# Reshaping a Nanobody Surface for Profilin

The target is a profilin from Strongyloidea, a member of a family of small actin-binding proteins.

Target sequence, profilin: MNKVTDFDSSPNWITQEEAAAAGRGFANKDGLLGTGLKFEGEKYFVLNADDDRVIGKKGSQGFFIYKTGQAVIISIYEGGVQPEACSKTTGALADYFKSINY

Starting binder, a nanobody of 123 residues: QVQLVETGGGLVQAGGSLRLSCVASGGNFSKYFFGWFRQAPGKERDFVAGIFPSDGTTYYQDSVKGRFTISRDNAKNTVYLQMNSLKPEDTAVYYCKAFRMVGGGFLVLRGVWGRGTLVTVSS

Folding the sequences together gives this model.
């Protein structure tokens, strides 16, 4: 039996340690490509890693990470219907932050 | 998981005003950075305005500064975008998004992607 759970009072989406590992990965992109990243307890393959963007997948799920001067923006999508929306939205926020040196 | 519904779009003449609403349900509204984004046909999705939790610091794309105001009402779990002095260039579908703040400057977007609300500004 599956209960609907209120996720907001729980930190279970992405833990602080999972986010920190993603952030540290920009300094070790080859390591990321080899080991992947873990989000919400699930391991994702890293498909591409640039100086300010990391892309990964786990089956039909995936993520986009954009790094700015002071922020790391992570989006996670389920199913194939949202990859473009995730990329465009996180990218738009990242671009704005960069334009103001944030 | 936070769910967001955007409303308030419509047809307005240049120089007019509209107020968009983004009603959030589920989750702890006070923990999220909220951003308004827009996408015109054939163009990339752009950031419009954002509001941080805690101190309520706001940010605006240069093209809307002085004309648009983002605000939040924690009692109603609602984020607003007051759009004044509208121009035809503001025509777009507007989207509201919530990013969970995870210490150390991390913003995490996860959840259902809404349809947005259409704003059409006629000259």
């Amino acid at each position: 039996m599956n209960k609907v759970t209120d996720f907001d009072s729980s930190p279970n989406w992405i833990t602080q340690e999972e986010a920190a590992a993603a952030g540290r990965g920009f300094a070790n992109k080859d390591g990321l490509l080899g080991t992947g990243l873990k989000f919400e307890g699930e391991k994702y393959f890293v498909l591409n890693a640039d100086d300010d963007r990391v892309i990964g997948k786990k089956g039909s799920q995936g993520f986009f990470i954009y790094k700015t001067g002071q922020a790391v923006i992570i989006s996670i999508y389920e199913g194939g219907v949202q990859p473009e929306a995730c990329s465009k939205t996180t990218g738009a926020l990242a671009d704005y932050f960069k334009s103001i040196n944030y | 998981q936070v769910q967001l519904v955007e409303t308030g779009g419509g047809l307005v003449q240049a120089g007019g005003s509209l107020r968009l609403s983004c009603v959030a349900s589920g989750g702890n509204f006070s923990k999220y950075f909220f951003g308004w984004f827009r996408q015109a046909p054939g163009k990339e999705r752009d950031f419009v305005a954002g509001i941080f939790p805690s101190d309520g610091t706001t940010y605006y794309q240069d093209s809307v500064k002085g004309r648009f105001t983002i605000s939040r009402d924690n009692a109603k779990n609602t984020v607003y975008l007051q759009m004044n002095s509208l121009k035809p260039e503001d025509t777009a579908v507007y989207y509201c998004k919530a990013f969970r703040m995870v210490g150390g400057g991390f913003l995490v977007l996860r959840g259902v992607w809404g349809r947005g609300t259409l704003v059409t500004v006629s000259s």

Residues are numbered sequentially along each chain shown, not by an antibody scheme. Every structure and every verdict on binding here is computed; none has been tested in the laboratory.

The site on profilin combines a greasy helical face, including Leu93, Tyr96 and Phe97, with the edge of a strand running from Val72 to Tyr77. Nearby loops add Trp13 and the acidic residues Glu40 and Glu78. In the starting model, the binder's Phe33, Phe37 and Phe47 gather around the target's Leu93, while its long CDR3 lies along the strand, joined to it by backbone hydrogen bonds. Each step below is compared with the parent sequence, the best design so far.

## Step 1: Phe29, Gly105 and Leu107

Three changes arrive together: leucine in place of Phe29 in CDR1, and threonine in place of Gly105 and glycine in place of Leu107 in CDR3. Think of this trio as a predicted downgrade to binding; the parent sequence stays as it was. Position 29 has no steady target contact before or after. Thr105 loses the backbone hydrogen bond that Gly105 makes to the target's Val72, while Gly107 keeps its backbone bonds to Val72 and Ile74. The binder's Arg110 also loses packing against Ile76 and Glu78. The weakened strand pairing may contribute, but the trio cannot be separated.

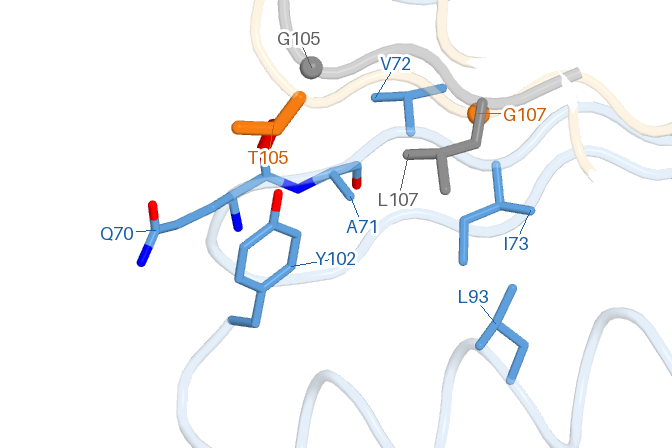
Glycine in place of Leu107 and threonine in place of Gly105, with the old side chains in gray, the new ones in orange and target residues including Val72 and Ile73 in blue. These views use one predicted model apiece and draw its polar contacts as dashes; the text counts only contacts that most of the models share.

## Step 2: Phe99

Methionine replaces Phe99 in CDR3. The affinity of this variant is estimated to be far lower than that of the parent sequence, which is kept. Phe99 packs against the target's Ile73 and Leu93; Met99 holds on to Leu93 alone. The binder's Arg110 also loses its packing on Trp13. A likely reason is that methionine, though greasy, lacks the broad aromatic ring that covers both residues.

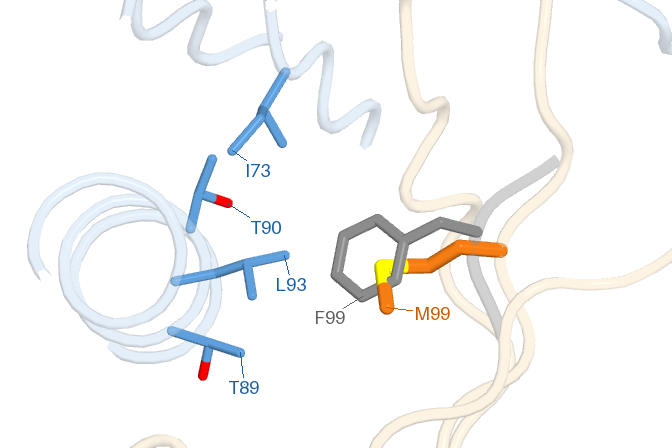
Methionine in place of Phe99, near the target's Ile73 and Leu93.

## Step 3: Arg110

Glycine replaces Arg110, near the end of CDR3. Its predicted effect on target engagement is a reduction relative to the parent sequence, which carries on unchanged. Arg110 forms salt bridges with the target's Glu40 and Glu78 and packs against Trp13. Gly110 keeps only a faint touch on Trp13, and the neighboring Leu109 loses a backbone hydrogen bond to Ile76. Losing a positive charge opposite two negative ones probably accounts for much of the drop.

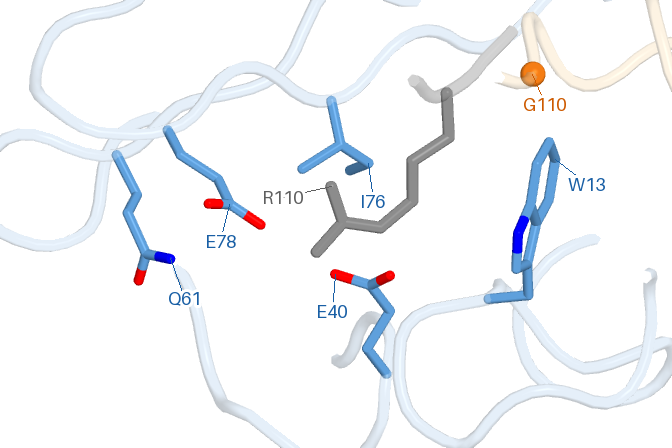
Glycine in place of Arg110, near the target's Trp13, Glu40 and Glu78.

## Step 4: Leu107

Isoleucine replaces Leu107 in CDR3. Here's my read on this change: probably a loss in affinity, so the parent sequence remains. Leu107 has backbone hydrogen bonds to the target's Val72 and Ile74. Ile107 has neither and packs on Ile14 instead, as the whole binding pose shifts. Gly104 and Phe106 pick up backbone bonds to Val72, but Phe106 gives up Ala19 and Ala20. Isoleucine is as greasy as leucine, so the altered shape, rather than polarity, is the likelier culprit.

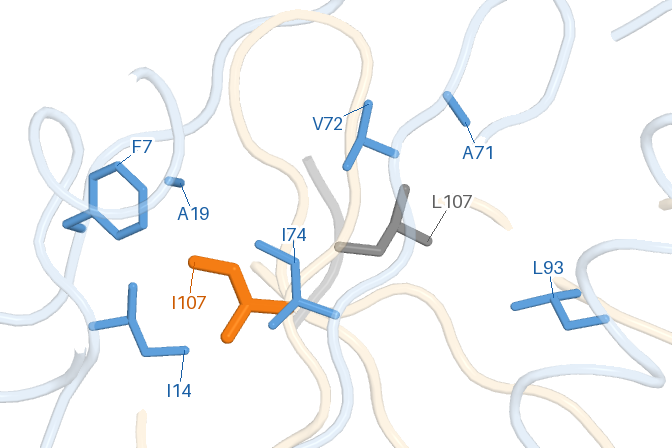
Isoleucine in place of Leu107, near the target's Ile14, Val72 and Ile74.

## Step 5: Gly105

Lysine replaces Gly105 in CDR3. What this change produces, where profilin is concerned, is tighter predicted binding, and the lysine variant becomes the parent sequence. The contacts do not explain why. The backbone hydrogen bond to the target's Val72 is present before and after, the lysine side chain gains no steady partner, and Arg110 even loses its packing on Glu78.

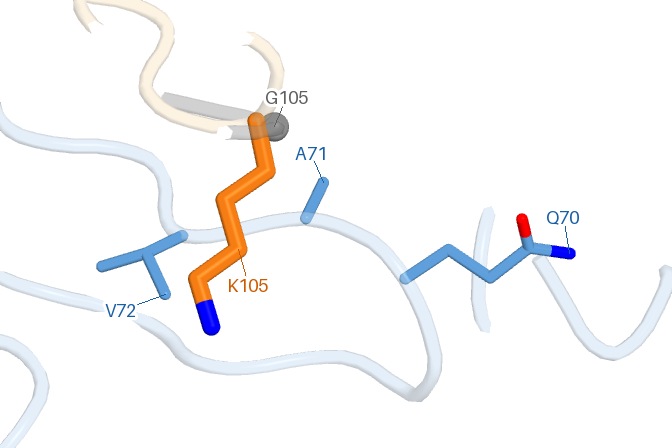
Lysine in place of Gly105, near the target's Gln70, Ala71 and Val72.

## Step 6: Gly26

Phenylalanine replaces Gly26 in CDR1. Think of it as a neutral change for predicted binding; it is not carried forward. Neither residue has a steady contact with the target. A large aromatic side chain probably brings little when it finds no surface to cover.

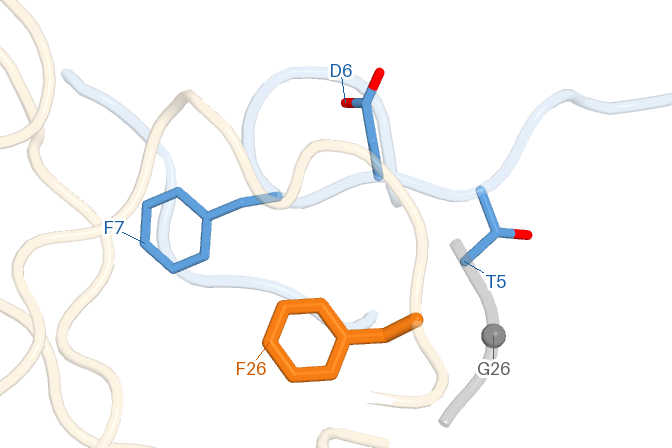
Phenylalanine in place of Gly26, near the target's Thr5, Asp6 and Phe7.

## Step 7: Tyr32

Aspartate replaces Tyr32 in CDR1. The variant's affinity is estimated to be close to that of the parent sequence, which stays in place. Tyr32 packs against the target's Asp8 and hydrogen-bonds to it; Asp32 merely grazes Phe7. Elsewhere, the binder's Asn28 gains a backbone hydrogen bond to Asp8, and Arg110 packs on Phe7. These gains may offset the loss, which would fit the level result.

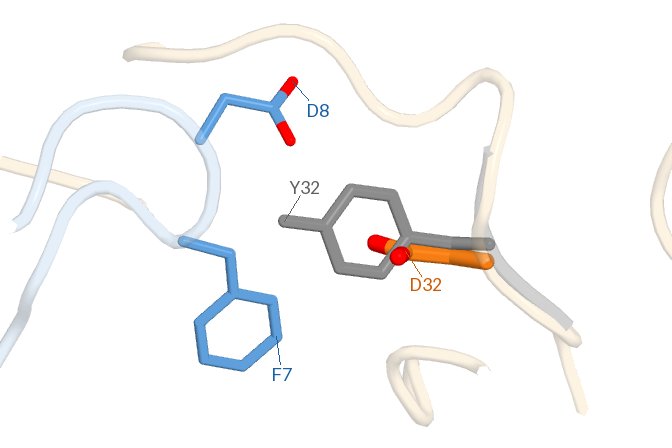
Aspartate in place of Tyr32, near the target's Phe7 and Asp8.

## Step 8: Gly111

Aspartate replaces Gly111 at the end of CDR3. Its predicted effect on target engagement is an improvement over the parent sequence, and the aspartate is carried forward alongside Lys105. Gly111 has no steady contact with the target. Asp111 forms backbone hydrogen bonding with Ile76 and packs on Cys86. This longer run of strand pairing, plus a side chain where there was none, plausibly accounts for the gain.

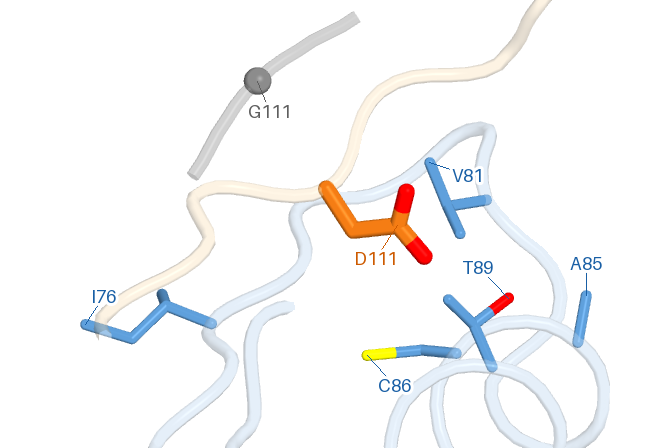
Aspartate in place of Gly111, near the target's Ile76 and Cys86.

## Step 9: Phe99

Glycine replaces Phe99. Here's my read on this change: probably a large loss in affinity, and the parent sequence is retained. Phe99's packing on the target's Ile73 and Leu93 vanishes, leaving a glancing touch on Phe7. The pose shifts, and the binder's Phe33 and Phe37 also lose Leu93. As with methionine here, the missing aromatic ring is the probable cause, this time with no side chain to stand in for it.

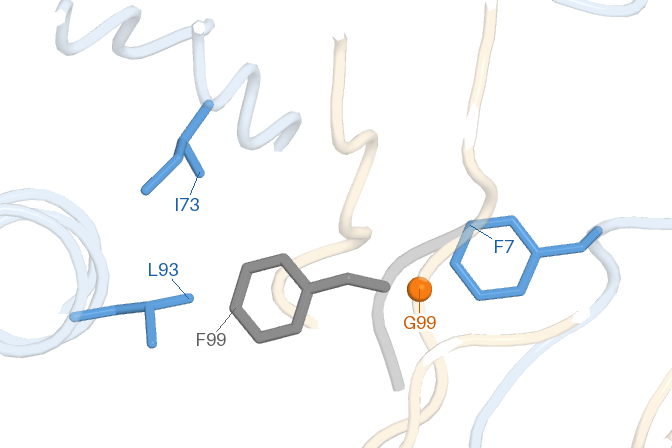
Glycine in place of Phe99, near the target's Phe7, Ile73 and Leu93.

## Step 10: Val102

Aspartate replaces Val102 in CDR3. What this change produces, where profilin is concerned, is weaker predicted binding, so the parent sequence is unchanged. Val102 packs against the target's Gln16, whereas Asp102 has no steady contact. A charged side chain is probably a poor substitute for a small greasy one at this spot.

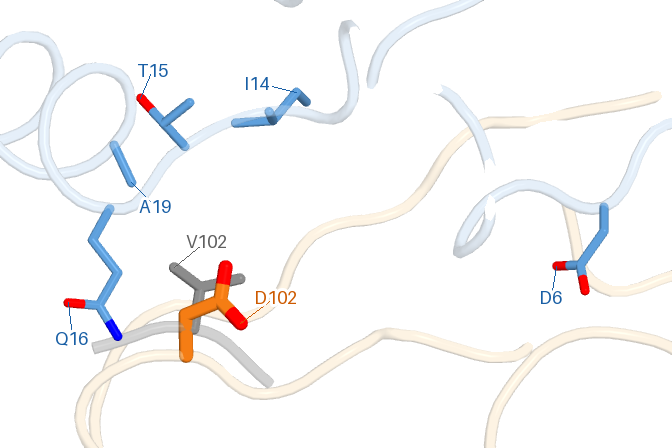
Aspartate in place of Val102, near the target's Ile14, Gln16 and Ala19.

## Step 11: Pro53, Lys105 and Leu107

Three changes come together: tryptophan in place of Pro53 in CDR2, and glutamine in place of Lys105 and phenylalanine in place of Leu107 in CDR3. Think of the set as a predicted upgrade to binding; all three join Asp111 in the new parent sequence. Position 53 has no steady target contact either way, and position 105 keeps its backbone bond to Val72. Phe107 keeps the backbone bonds to Val72 and Ile74 and the packing on Phe97, and adds Ala71, Ile73 and Tyr102. The larger aromatic surface may well help, though this step alone cannot assign the credit.

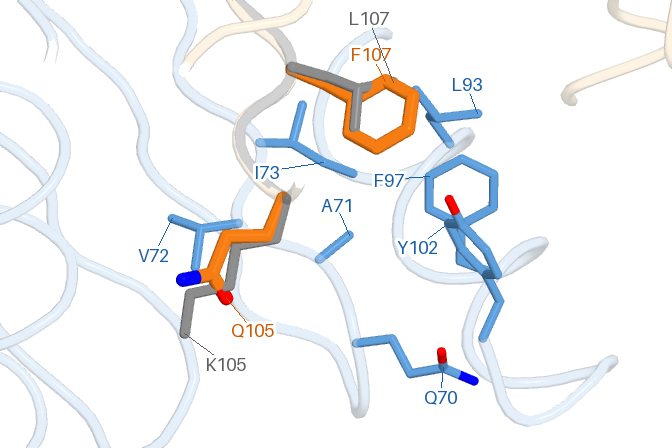
Phenylalanine in place of Leu107 and glutamine in place of Lys105, near the target's Ala71, Ile73, Phe97 and Tyr102.

## Step 12: Phe107

Isoleucine replaces Phe107. The variant's affinity is estimated to be far lower than that of the parent sequence, which is kept. Ile107 retains the backbone bonds to the target's Val72 and Ile74 and the packing on Ile73 and Phe97, but loses Ala71 and Tyr102. With the backbone bonds intact, the smaller, non-aromatic side chain is the likely weakness.

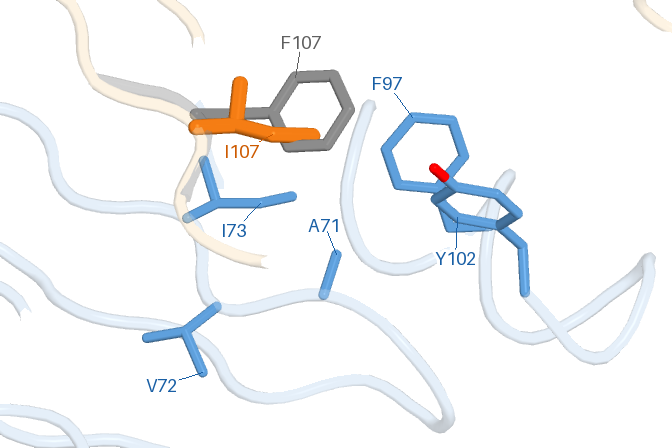
Isoleucine in place of Phe107, near the target's Ala71, Ile73, Phe97 and Tyr102.

## Step 13: Gln105, Phe107 and Arg110

Proline replaces Gln105, isoleucine replaces Phe107 and leucine replaces Arg110, all in CDR3. The predicted effect on target engagement is a large reduction relative to the parent sequence, which stands. Pro105 keeps the backbone bond to the target's Val72 and packs on Ala71. Ile107 loses its side-chain packing, and Leu110 loses both salt bridges, to Glu40 and Glu78. Leu109 and Asp111 also drop their backbone bonds to Ile76. Isoleucine at 107 is already costly alone, so the shares of the other two remain unknown.

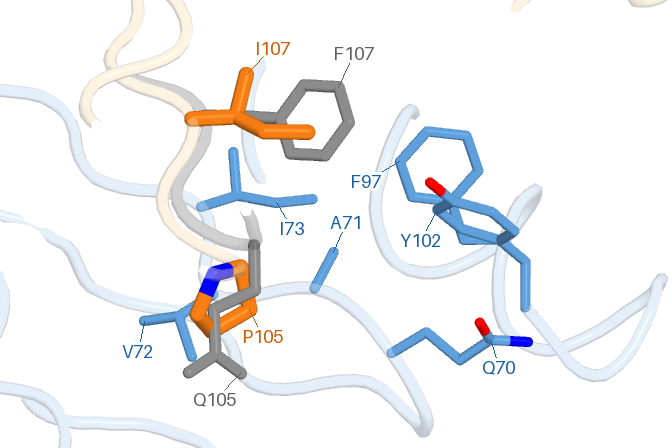
Isoleucine in place of Phe107 and proline in place of Gln105, near the target's Ala71, Val72 and Phe97.

## Step 14: Gly26

Threonine replaces Gly26 in CDR1. Here's my read on this change: probably no real difference, and the parent sequence continues. Gly26 only brushes the target's Thr5, and Thr26 has no steady contact. As with phenylalanine here, the position probably lies too far out to matter much.

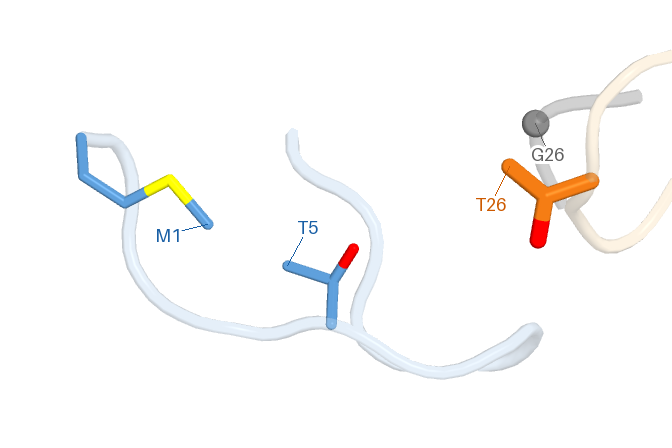
Threonine in place of Gly26, near the target's Met1 and Thr5.

## Step 15: Phe107

Threonine replaces Phe107. What this change produces, where profilin is concerned, is much weaker predicted binding, and the parent sequence is retained. Thr107 hydrogen-bonds to the target's Trp13 and packs on Ile14 and Ile74, but the pose shifts. The backbone bonds to Val72 and Ile74 disappear, as does the packing on Ala71, Ile73, Phe97 and Tyr102. One new polar contact probably cannot repay the loss of so much greasy surface.

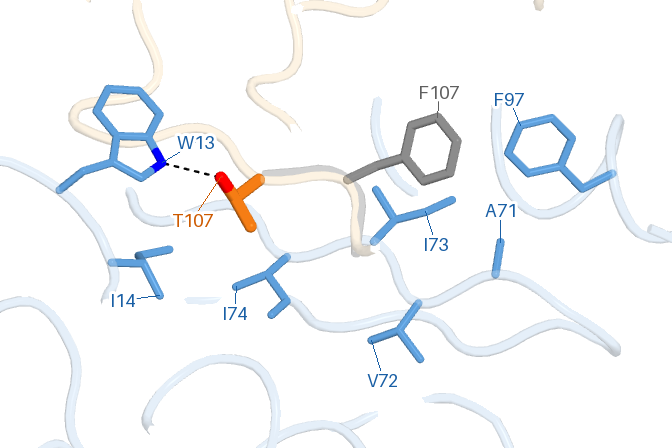
Threonine in place of Phe107, near the target's Trp13, Ile73, Ile74 and Phe97.

## Step 16: Arg100

Alanine replaces Arg100 in CDR3. Think of it as a neutral change for predicted binding; the parent sequence keeps its arginine. Arg100 packs against the target's Trp13, while Ala100 barely reaches Pro11. That packing apparently contributes little, perhaps because Arg110 also covers Trp13.

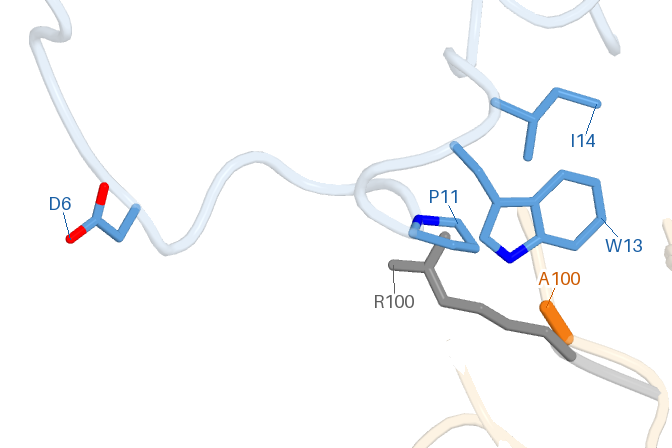
Alanine in place of Arg100, near the target's Pro11 and Trp13.

## The final design

The best design overall is the parent sequence left standing after the last step. It differs from the start by tryptophan at 53, glutamine at 105, phenylalanine at 107 and aspartate at 111, and is predicted to bind far better than the starting nanobody.

Final binder sequence: QVQLVETGGGLVQAGGSLRLSCVASGGNFSKYFFGWFRQAPGKERDFVAGIFWSDGTTYYQDSVKGRFTISRDNAKNTVYLQMNSLKPEDTAVYYCKAFRMVGGQFFVLRDVWGRGTLVTVSS

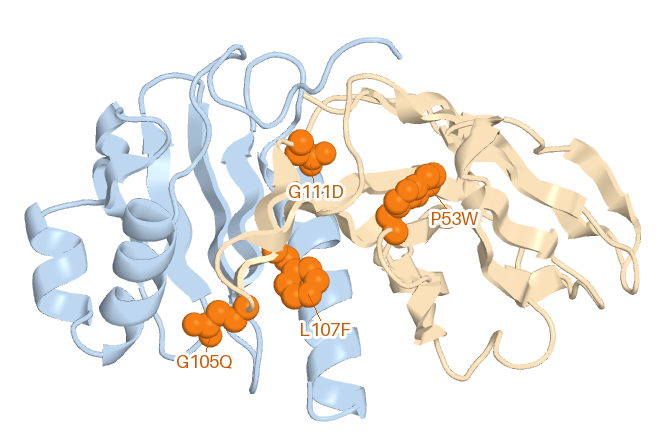
The whole final complex, with profilin in pale blue, the binder in pale orange and the side chains that differ from the start as orange spheres.

## What this target wants from a binder

The predictions favor a CDR3 that pairs with the target's strand through its backbone while pressing aromatic side chains into the greasy surface beside it. Position 99 wants phenylalanine, against Ile73 and Leu93; methionine and glycine both fare far worse. Position 107 also favors phenylalanine, which reaches Ala71, Ile73, Phe97 and Tyr102. Leucine serves in the earlier designs, but isoleucine and threonine are best avoided, and glycine appears only in a losing combination.

Position 110 favors arginine, whose positive charge answers Glu40 and Glu78. Glycine is worse there, and leucine is tried only alongside other changes. Position 102 favors small, greasy valine over charged aspartate, yet aspartate suits position 111, where it extends the strand pairing. So a negative charge is not ruled out everywhere; its place matters.

Some points stay open. Lysine at 105 helps for reasons the contacts do not show, and neither glutamine there nor tryptophan at 53 is tested alone. Positions 26, 32 and 100 tolerate the changes tried, so they offer room for adjusting other properties. Phe33, Phe37, Phe47, Tyr59 and Phe106 pack on the target in the final model but are never varied, so keeping them is a sensible precaution, not a tested rule.